The binder, a nanobody, covered a short helix and the strands beside it on a single-stranded DNA-binding protein from the PVC group of bacteria. This surface offers charged and polar side chains mixed with leucines and tyrosines. All structures and effects described here came from computation, and none from experiment.

Target sequence: MASLNKVYLIGNLTRKPELRYTPSGTPVAEFGLAVNRHYTTSGGEKRRDTCFVEVTVWRNKAELCYEHLDKGSPIFIEGRLELDTWETRNGERRSKLRVVADNLQLLSKNDKRNSDDDADMDYDEVDEEQKED

Starting binder: EVQLVESGGGLVQPGGSLRLSCAASGSTISKYRVAWYRQAPGKGRELVAGILIKGGTFYADSVKGRFTISRDNAKNTLYLQMNSLRPEDTAVYYCAFTDTSWNSNDGKDYWGQGTLVTVSS

Predicted complex (target, then binder):
Amino acid sequence: MASLNKVYLIGNLTRKPELRYTPSGTPVAEFGLAVNRHYTTSGGEKRRDTCFVEVTVWRNKAELCYEHLDKGSPIFIEGRLELDTWETRNGERRSKLRVVADNLQLLSKNDKRNSDDDADMDYDEVDEEQKED
Amino acid sequence: EVQLVESGGGLVQPGGSLRLSCAASGSTISKYRVAWYRQAPGKGRELVAGILIKGGTFYADSVKGRFTISRDNAKNTLYLQMNSLRPEDTAVYYCAFTDTSWNSNDGKDYWGQGTLVTVSS
């Protein structure tokens, strides 16, 4: 029986990650992600849509998100969809998709030094970390 | 390699205090997310308290206000001050250092051997 549930996203955080711990001590972080889509209409006009997604991160990477990310931070996410389902007080069934991250990668914030989009990809290399011997 | 040695456990009456220490060698404590865990007989291991790499502290609800985690980078040592001890705090206490790299699929954990704390009248 074959199945696949994978999502890849690049976007910007809509808020500072909220960090909490389960009773057993497992870290979990939650935040929103804004994912833009750029397209051109049949009339040649350029448009932008934004998709908003809730992201959950577990374990050590949850703490990393809390420490390193803020509203507006760009991030790459590899994860999976999970559906949360519950009933309201009126007995109505509600559901919400969220992305649970399997892997994440910090991306560079836009560098004001030069502001063209390619410069973000060029800037920076900080020198390599000094290695232990 | 990172090596961790806990000390300071023992037998204490309810309401008493103990201070646990975790001495690290083989790397510097400031590079890691550091934490204390405990495991009571027949139960799973649970988080007690920790310090994130950037210094934020966190505590299990069951120990807030009674336990204080701290570290001394110059001595390369992690501490847990335990006050107002209760019988339910009885457990083996472990220190753990976690390498929290973004490039790792999961963080590498380093664990000590544990120190027993018994709270009993």

Numbering runs sequentially along each chain, without an antibody scheme. At the start, the binder's CDR1 residue Arg33 formed a salt bridge with Glu63 on the target helix. In CDR2, Leu52 lay against target Glu63, Tyr66 and Glu67, while Ile53 and Lys54 hydrogen-bonded to Glu67. Binder Phe58 and framework Leu47 met Tyr21 on a target strand. In CDR3, Thr100 rested on target Asn60 and Leu64, and Trp102 covered target Leu64, Cys65, His68, Leu104 and Leu106.

## Variant 1: I53P/S101N

The predicted binding verdict for I53P/S101N was an improvement over the starting binder. Proline has no amide hydrogen, and position 53 gave up its backbone hydrogen bond to target Glu67, keeping only a glancing contact. Asn101 grazed target Leu64 much as serine had. These contacts did not explain the gain, though proline may have stiffened CDR2 usefully. This variant became the parent sequence.

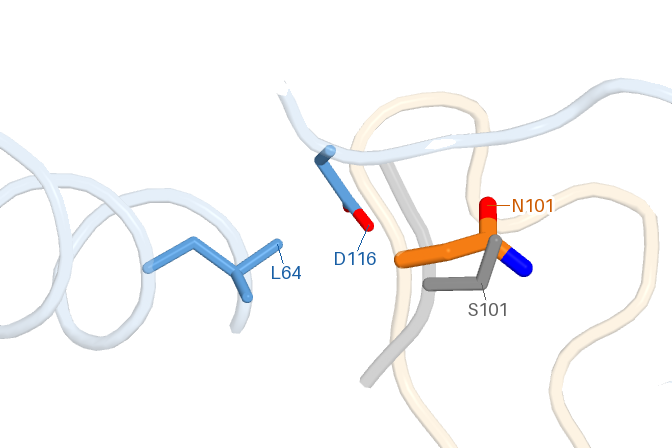
S101N is shown near target Leu64 and Asp116, with the old binder laid onto the new pose, the old side chain gray, the new one orange and target residues blue. These views use one predicted model apiece and draw its polar contacts as dashes; the text follows the consensus of the predictions, so the two can differ.

## Variant 2: G56S/D99E

It seemed from the model that G56S/D99E left affinity for the target higher. Ser56 in CDR2 brushed target Tyr66, where glycine had made no lasting contact, and position 99 in CDR3 had no steady partner as either acid. Elsewhere, binder Asn105 gained a hydrogen bond to target Lys61, so the benefit may have been indirect. Both edits entered the parent sequence.

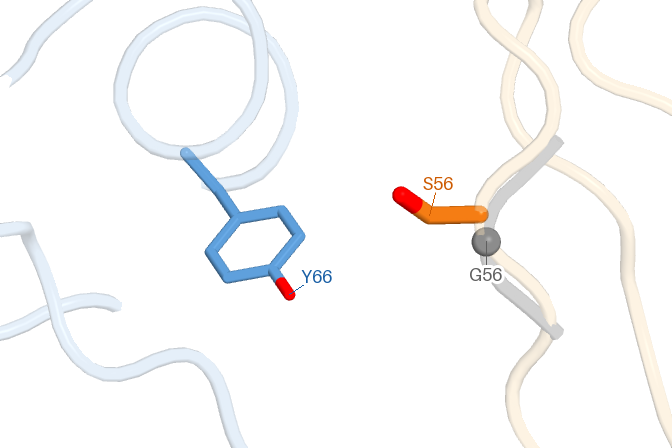
G56S is shown beside target Tyr66.

## Variant 3: L52G/S104L

In the L52G/S104L variant, the predicted bond with the target was far weaker than in the parent sequence. Binder Leu52 had rested against target Glu63 and Glu67, and Ser104 had made a backbone hydrogen bond to target Asn60. The variant could not be placed reliably, so its contacts were unknown. Glycine plausibly left a gap against the helix, although the bulkier Leu104 could also have disturbed CDR3. Neither edit was kept.

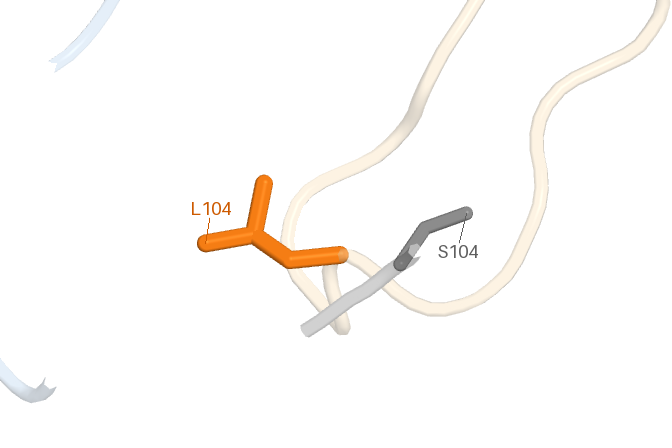
S104L is shown with the variant laid onto the earlier pose, with no target residue close enough to draw.

## Variant 4: P53V/W102I

Computed binding with P53V/W102I worsened. Val53 restored the backbone hydrogen bond to target Glu67. Ile102 kept the backbone bond to target Lys61 and reached Leu64, Leu104 and Leu106, but lost tryptophan's contacts with Cys65 and His68. Binder Thr100 and Asn105 also let go of target Asn60 and Lys61, respectively. Isoleucine was probably too small to replace the broad indole ring, and the parent sequence stood.

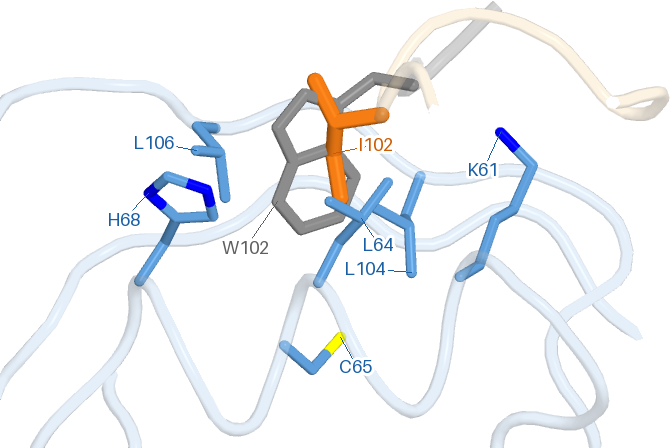
W102I is shown among target Lys61, Leu64, Cys65, His68, Leu104 and Leu106.

## Variant 5: K54R/F58I/G107L

Carrying K54R/F58I/G107L, the binder was expected to attach less firmly. Arg54 added hydrogen bonds to target His68 and the Glu67 backbone, Ile58 still met target Tyr21, and Leu107 in CDR3 leaned on target Asn60, which glycine had only skimmed. However, binder Asp106 lost its salt bridge to target Arg59. That loss, or the missing aromatic ring at 58, may have outweighed the additions. The edits were dropped.

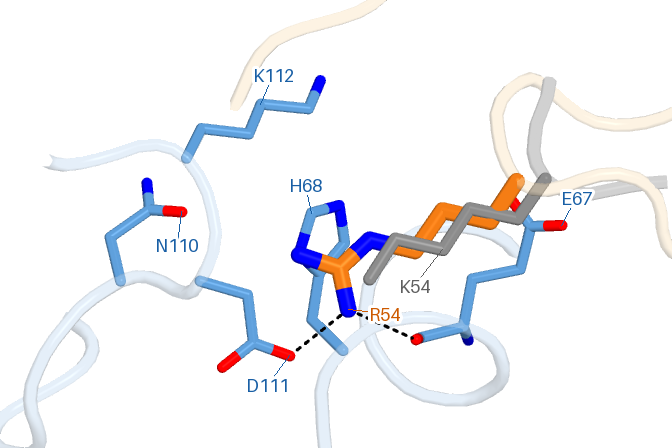
K54R is shown with target Glu67, His68, Asn110, Asp111 and Lys112.

## Variant 6: P53I/T100L/D109E

Carrying P53I/T100L/D109E, the binder was about unchanged in predicted binding relative to the parent sequence. Ile53 recovered the backbone hydrogen bond to target Glu67, and Leu100 extended threonine's contact with target Asn60 to the nonpolar Leu64. Position 109 had no steady contact before or after, while binder Asn105 lost its bond to target Lys61. Gains and losses may have cancelled, and the parent sequence was retained.

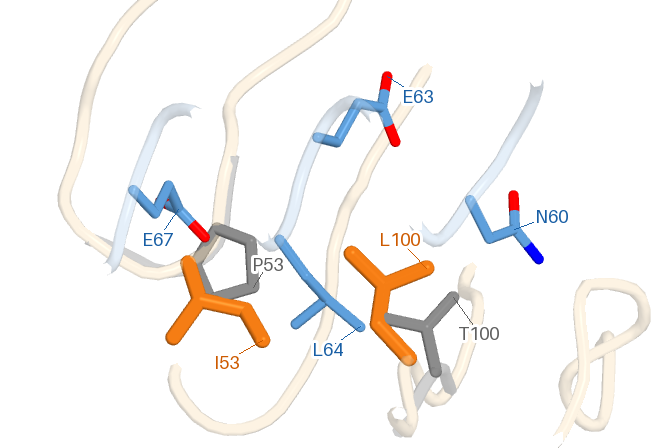
T100L and P53I are shown with target Asn60, Glu63, Leu64 and Glu67.

## Variant 7: L52F/F58Y

For L52F/F58Y, the computed verdict was much worse binding. No dependable pose emerged. Phenylalanine may have been too bulky for leucine's place against target Glu63 and Glu67, or the added hydroxyl at 58 may have fitted poorly by target Tyr21. The two effects could not be separated, and both edits were discarded.

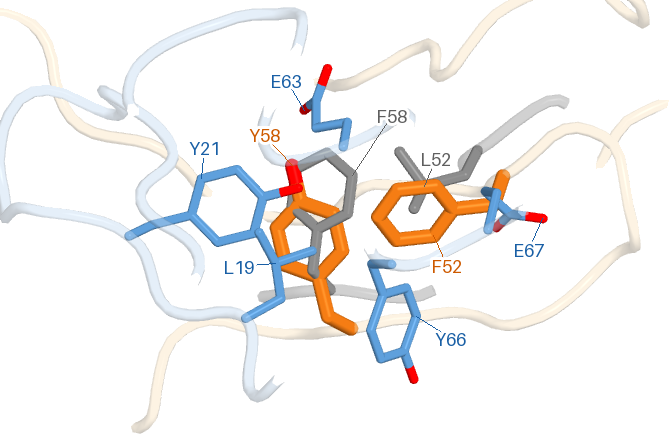
L52F and F58Y are shown with target Leu19, Tyr21, Glu63, Tyr66 and Glu67.

## Variant 8: T100Y/W102I

T100Y/W102I appeared to leave modelled affinity lower. Tyr100 lay against target Asn60 as threonine had. Ile102 merely skirted target Lys61 and Leu64, without tryptophan's backbone hydrogen bond or its reach to Cys65, His68 and Leu104. W102I had now accompanied a decline with different partner edits, which suggested that the large ring mattered. The parent sequence stayed.

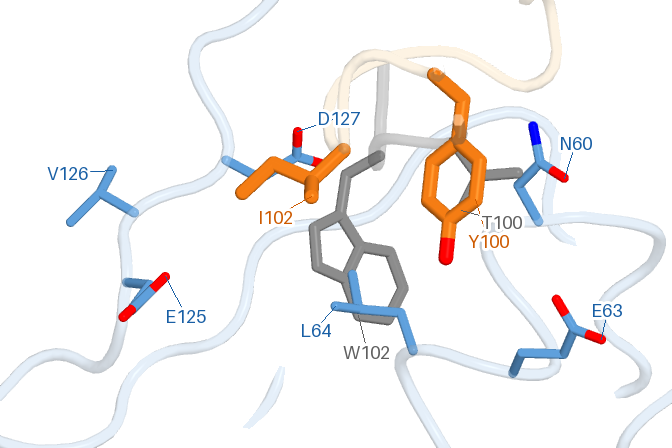
W102I and T100Y are shown with target Asn60, Glu63, Leu64, Glu125, Val126 and Asp127, the old binder laid onto the new pose.

## Variant 9: L52H/N105E/G107N

In the L52H/N105E/G107N variant, the modelled association was much weaker than the parent's. His52 hydrogen-bonded to target Glu67 but left Glu63 for Leu19, Tyr21 and Tyr66. Glu105 lost asparagine's bond to target Lys61, and Asn107 settled against target Asn60.

Elsewhere, binder Leu47 gained a backbone bond with target Pro23, and Pro53 sat closer to target Glu67. The Lys54 backbone bond to Glu67 and the Asp106 salt bridge to target Arg59 both vanished. The binder seemed to have shifted into a poorer fit, and nothing was carried forward.

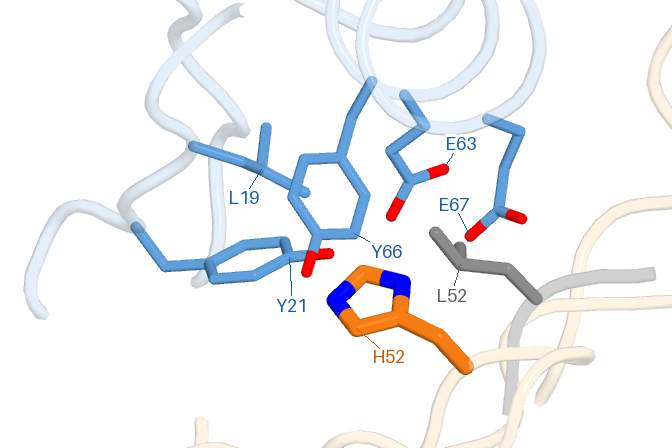
L52H is shown among target Leu19, Tyr21, Glu63, Tyr66 and Glu67.

## Variant 10: S56L/F58R

Predicted binding with S56L/F58R fell sharply, and the model found no trustworthy placement. Leucine put bulk where serine had only brushed target Tyr66, and arginine replaced the ring against target Tyr21 with a flexible, charged chain. Either could have unsettled CDR2, and neither was adopted.

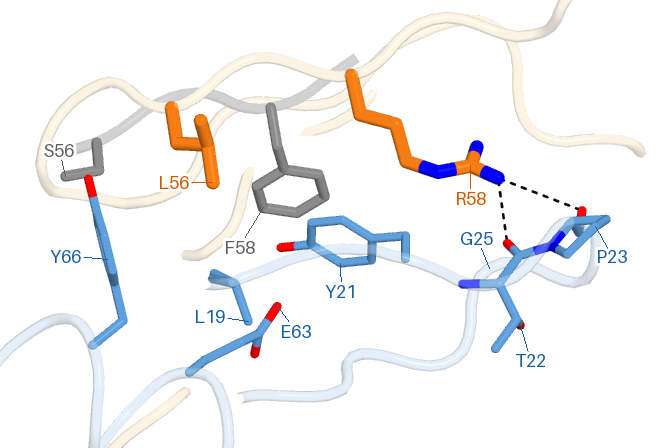
F58R and S56L are shown with target Leu19, Tyr21, Thr22, Pro23, Gly25, Glu63 and Tyr66.

## Variant 11: L52V/F58Y

With L52V/F58Y, the binder was predicted to hold the target far less firmly. Its pose was too uncertain to read. Valine is nonpolar but shorter than leucine and may have fallen short of target Glu63 and Glu67. Because F58Y was also in variant 7, the hydroxyl near target Tyr21 was an equally plausible cause. The parent sequence remained.

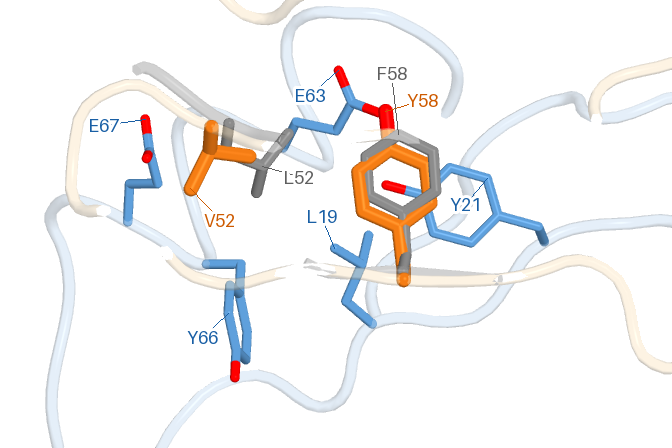
L52V and F58Y are shown with target Leu19, Tyr21, Glu63, Tyr66 and Glu67, the variant laid onto the earlier pose.

## Variant 12: F58Y/T100S/N101G

Carrying F58Y/T100S/N101G, the binder was severely impaired in computed binding compared with the parent sequence. Tyr58 still met target Tyr21, and Ser100 kept its contact with target Asn60 and added a hydrogen bond. Gly101 grazed target Lys61 and Leu64, where asparagine had grazed Asn60 and Leu64. These contacts did not account for so large a drop, though glycine may have loosened CDR3. The variant was set aside.

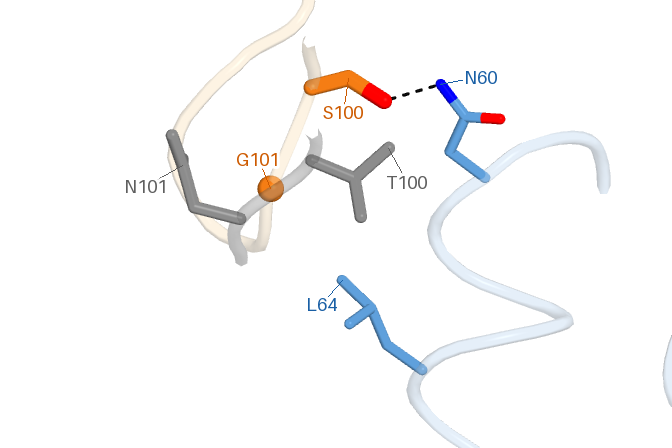
T100S and N101G are shown with target Asn60 and Leu64.

## Variant 13: F58Y/N101I/S104P

The modelled verdict on F58Y/N101I/S104P was far poorer binding, with no credible pose. Proline may have disrupted the backbone hydrogen bond from position 104 to target Asn60, while isoleucine replaced a polar residue at the edge of the interface. Every variant containing F58Y had fallen steeply, which cast suspicion on it, though it was never tested alone. The parent sequence was kept.

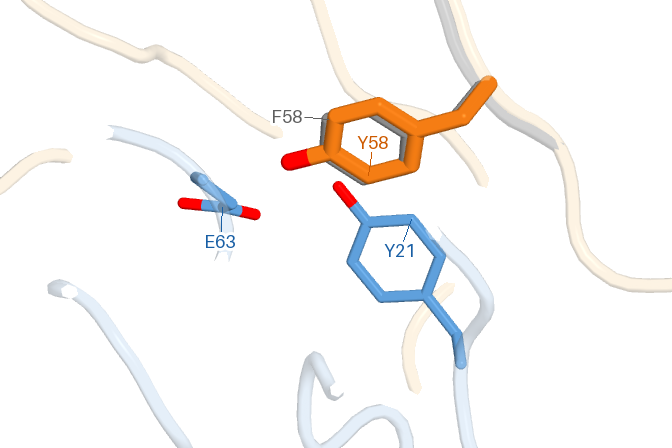
F58Y is shown with target Tyr21 and Glu63, the variant laid onto the earlier pose.

## Variant 14: G55D/F58L

G55D/F58L seemed to leave predicted affinity much lower, and the binder could not be positioned with confidence. Gly55 had lain just within reach of target Glu67, so aspartate there may have brought like charges together or strained the CDR2 turn. Leucine at 58 also removed the aromatic partner of target Tyr21. Neither edit went forward.

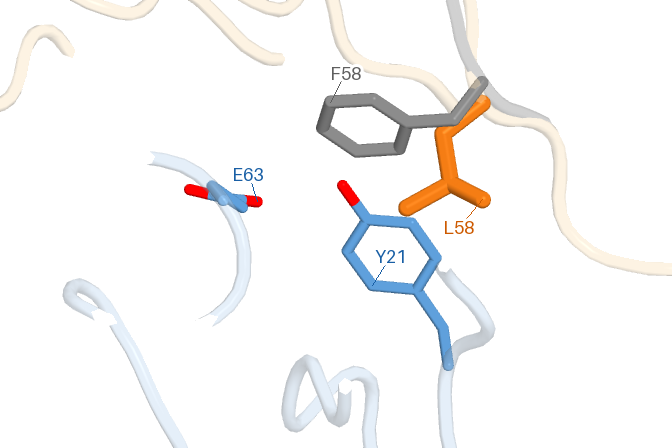
F58L is shown with target Tyr21 and Glu63, the variant laid onto the earlier pose.

## Variant 15: T100L/N103E/G107P

In the T100L/N103E/G107P variant, the computed bond with the target was stronger than in the parent sequence. Leu100 again reached target Leu64 as well as Asn60. Glu103 came lightly against the oppositely charged target Lys61, where asparagine had no steady contact, and Pro107 lay against Asn60 more fully than glycine had. Binder Asn105 gained a backbone hydrogen bond to target Arg59 and Pro53 closed on target Glu67, while Leu47 left target Tyr21.

Added nonpolar contact and a stiffer CDR3 may both have helped, but no edit was isolated, and T100L had brought no net gain in variant 6. All three edits were kept.

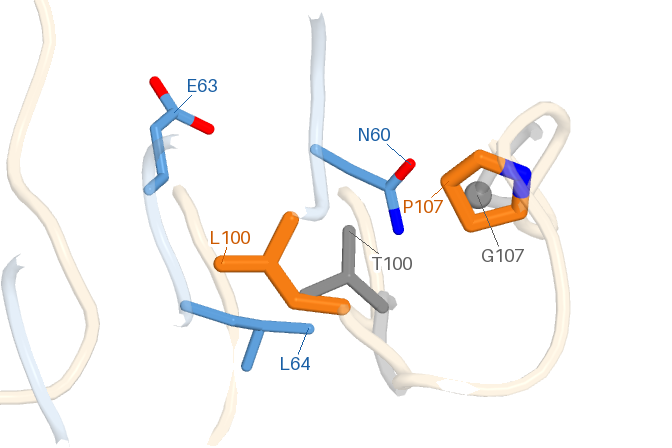
T100L and G107P are shown with target Asn60, Glu63 and Leu64.

## The final design

Variant 15 was the best overall, carrying I53P/G56S/D99E/T100L/S101N/N103E/G107P. Its predicted binding was far better than the starting binder's, although confidence in the modelled interface was only moderate.

Final binder: EVQLVESGGGLVQPGGSLRLSCAASGSTISKYRVAWYRQAPGKGRELVAGILPKGSTFYADSVKGRFTISRDNAKNTLYLQMNSLRPEDTAVYYCAFTELNWESNDPKDYWGQGTLVTVSS

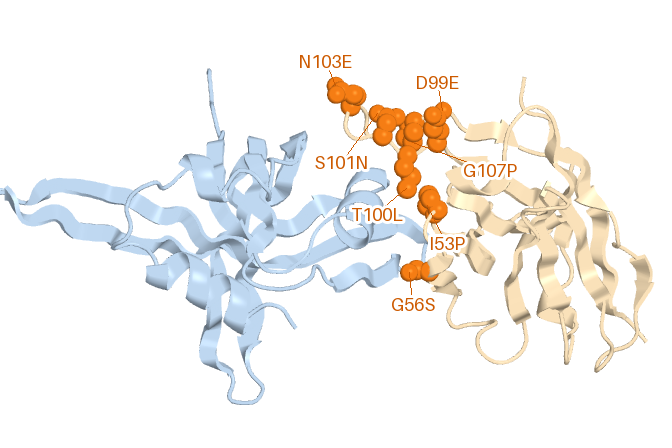
The whole final complex is shown with the target pale blue, the binder pale orange and side chains that differ from the start as orange spheres.

The predictions favored a binder that gripped the target helix with both CDR2 and CDR3. In CDR2, they favored a medium-sized aliphatic side chain, leucine, at 52 against target Glu63, Tyr66 and Glu67, and phenylalanine's plain ring at 58 against target Tyr21. In CDR3, they favored the large aromatic Trp102 over the patch around target Leu64, with leucine at 100 and proline at 107 fitting against target Asn60.

Polar contacts framed this core. Binder Arg33 paired with target Glu63, Lys54 with Glu67 and Asp106 with Arg59, while CDR3 made backbone hydrogen bonds to target Arg59, Asn60 and Lys61.

Since edits always came in groups, the cautions are inferences. The predictions argued against replacing Leu52 or Phe58, even conservatively, against shrinking Trp102, and against adding contacts at the cost of the salt bridge to target Arg59.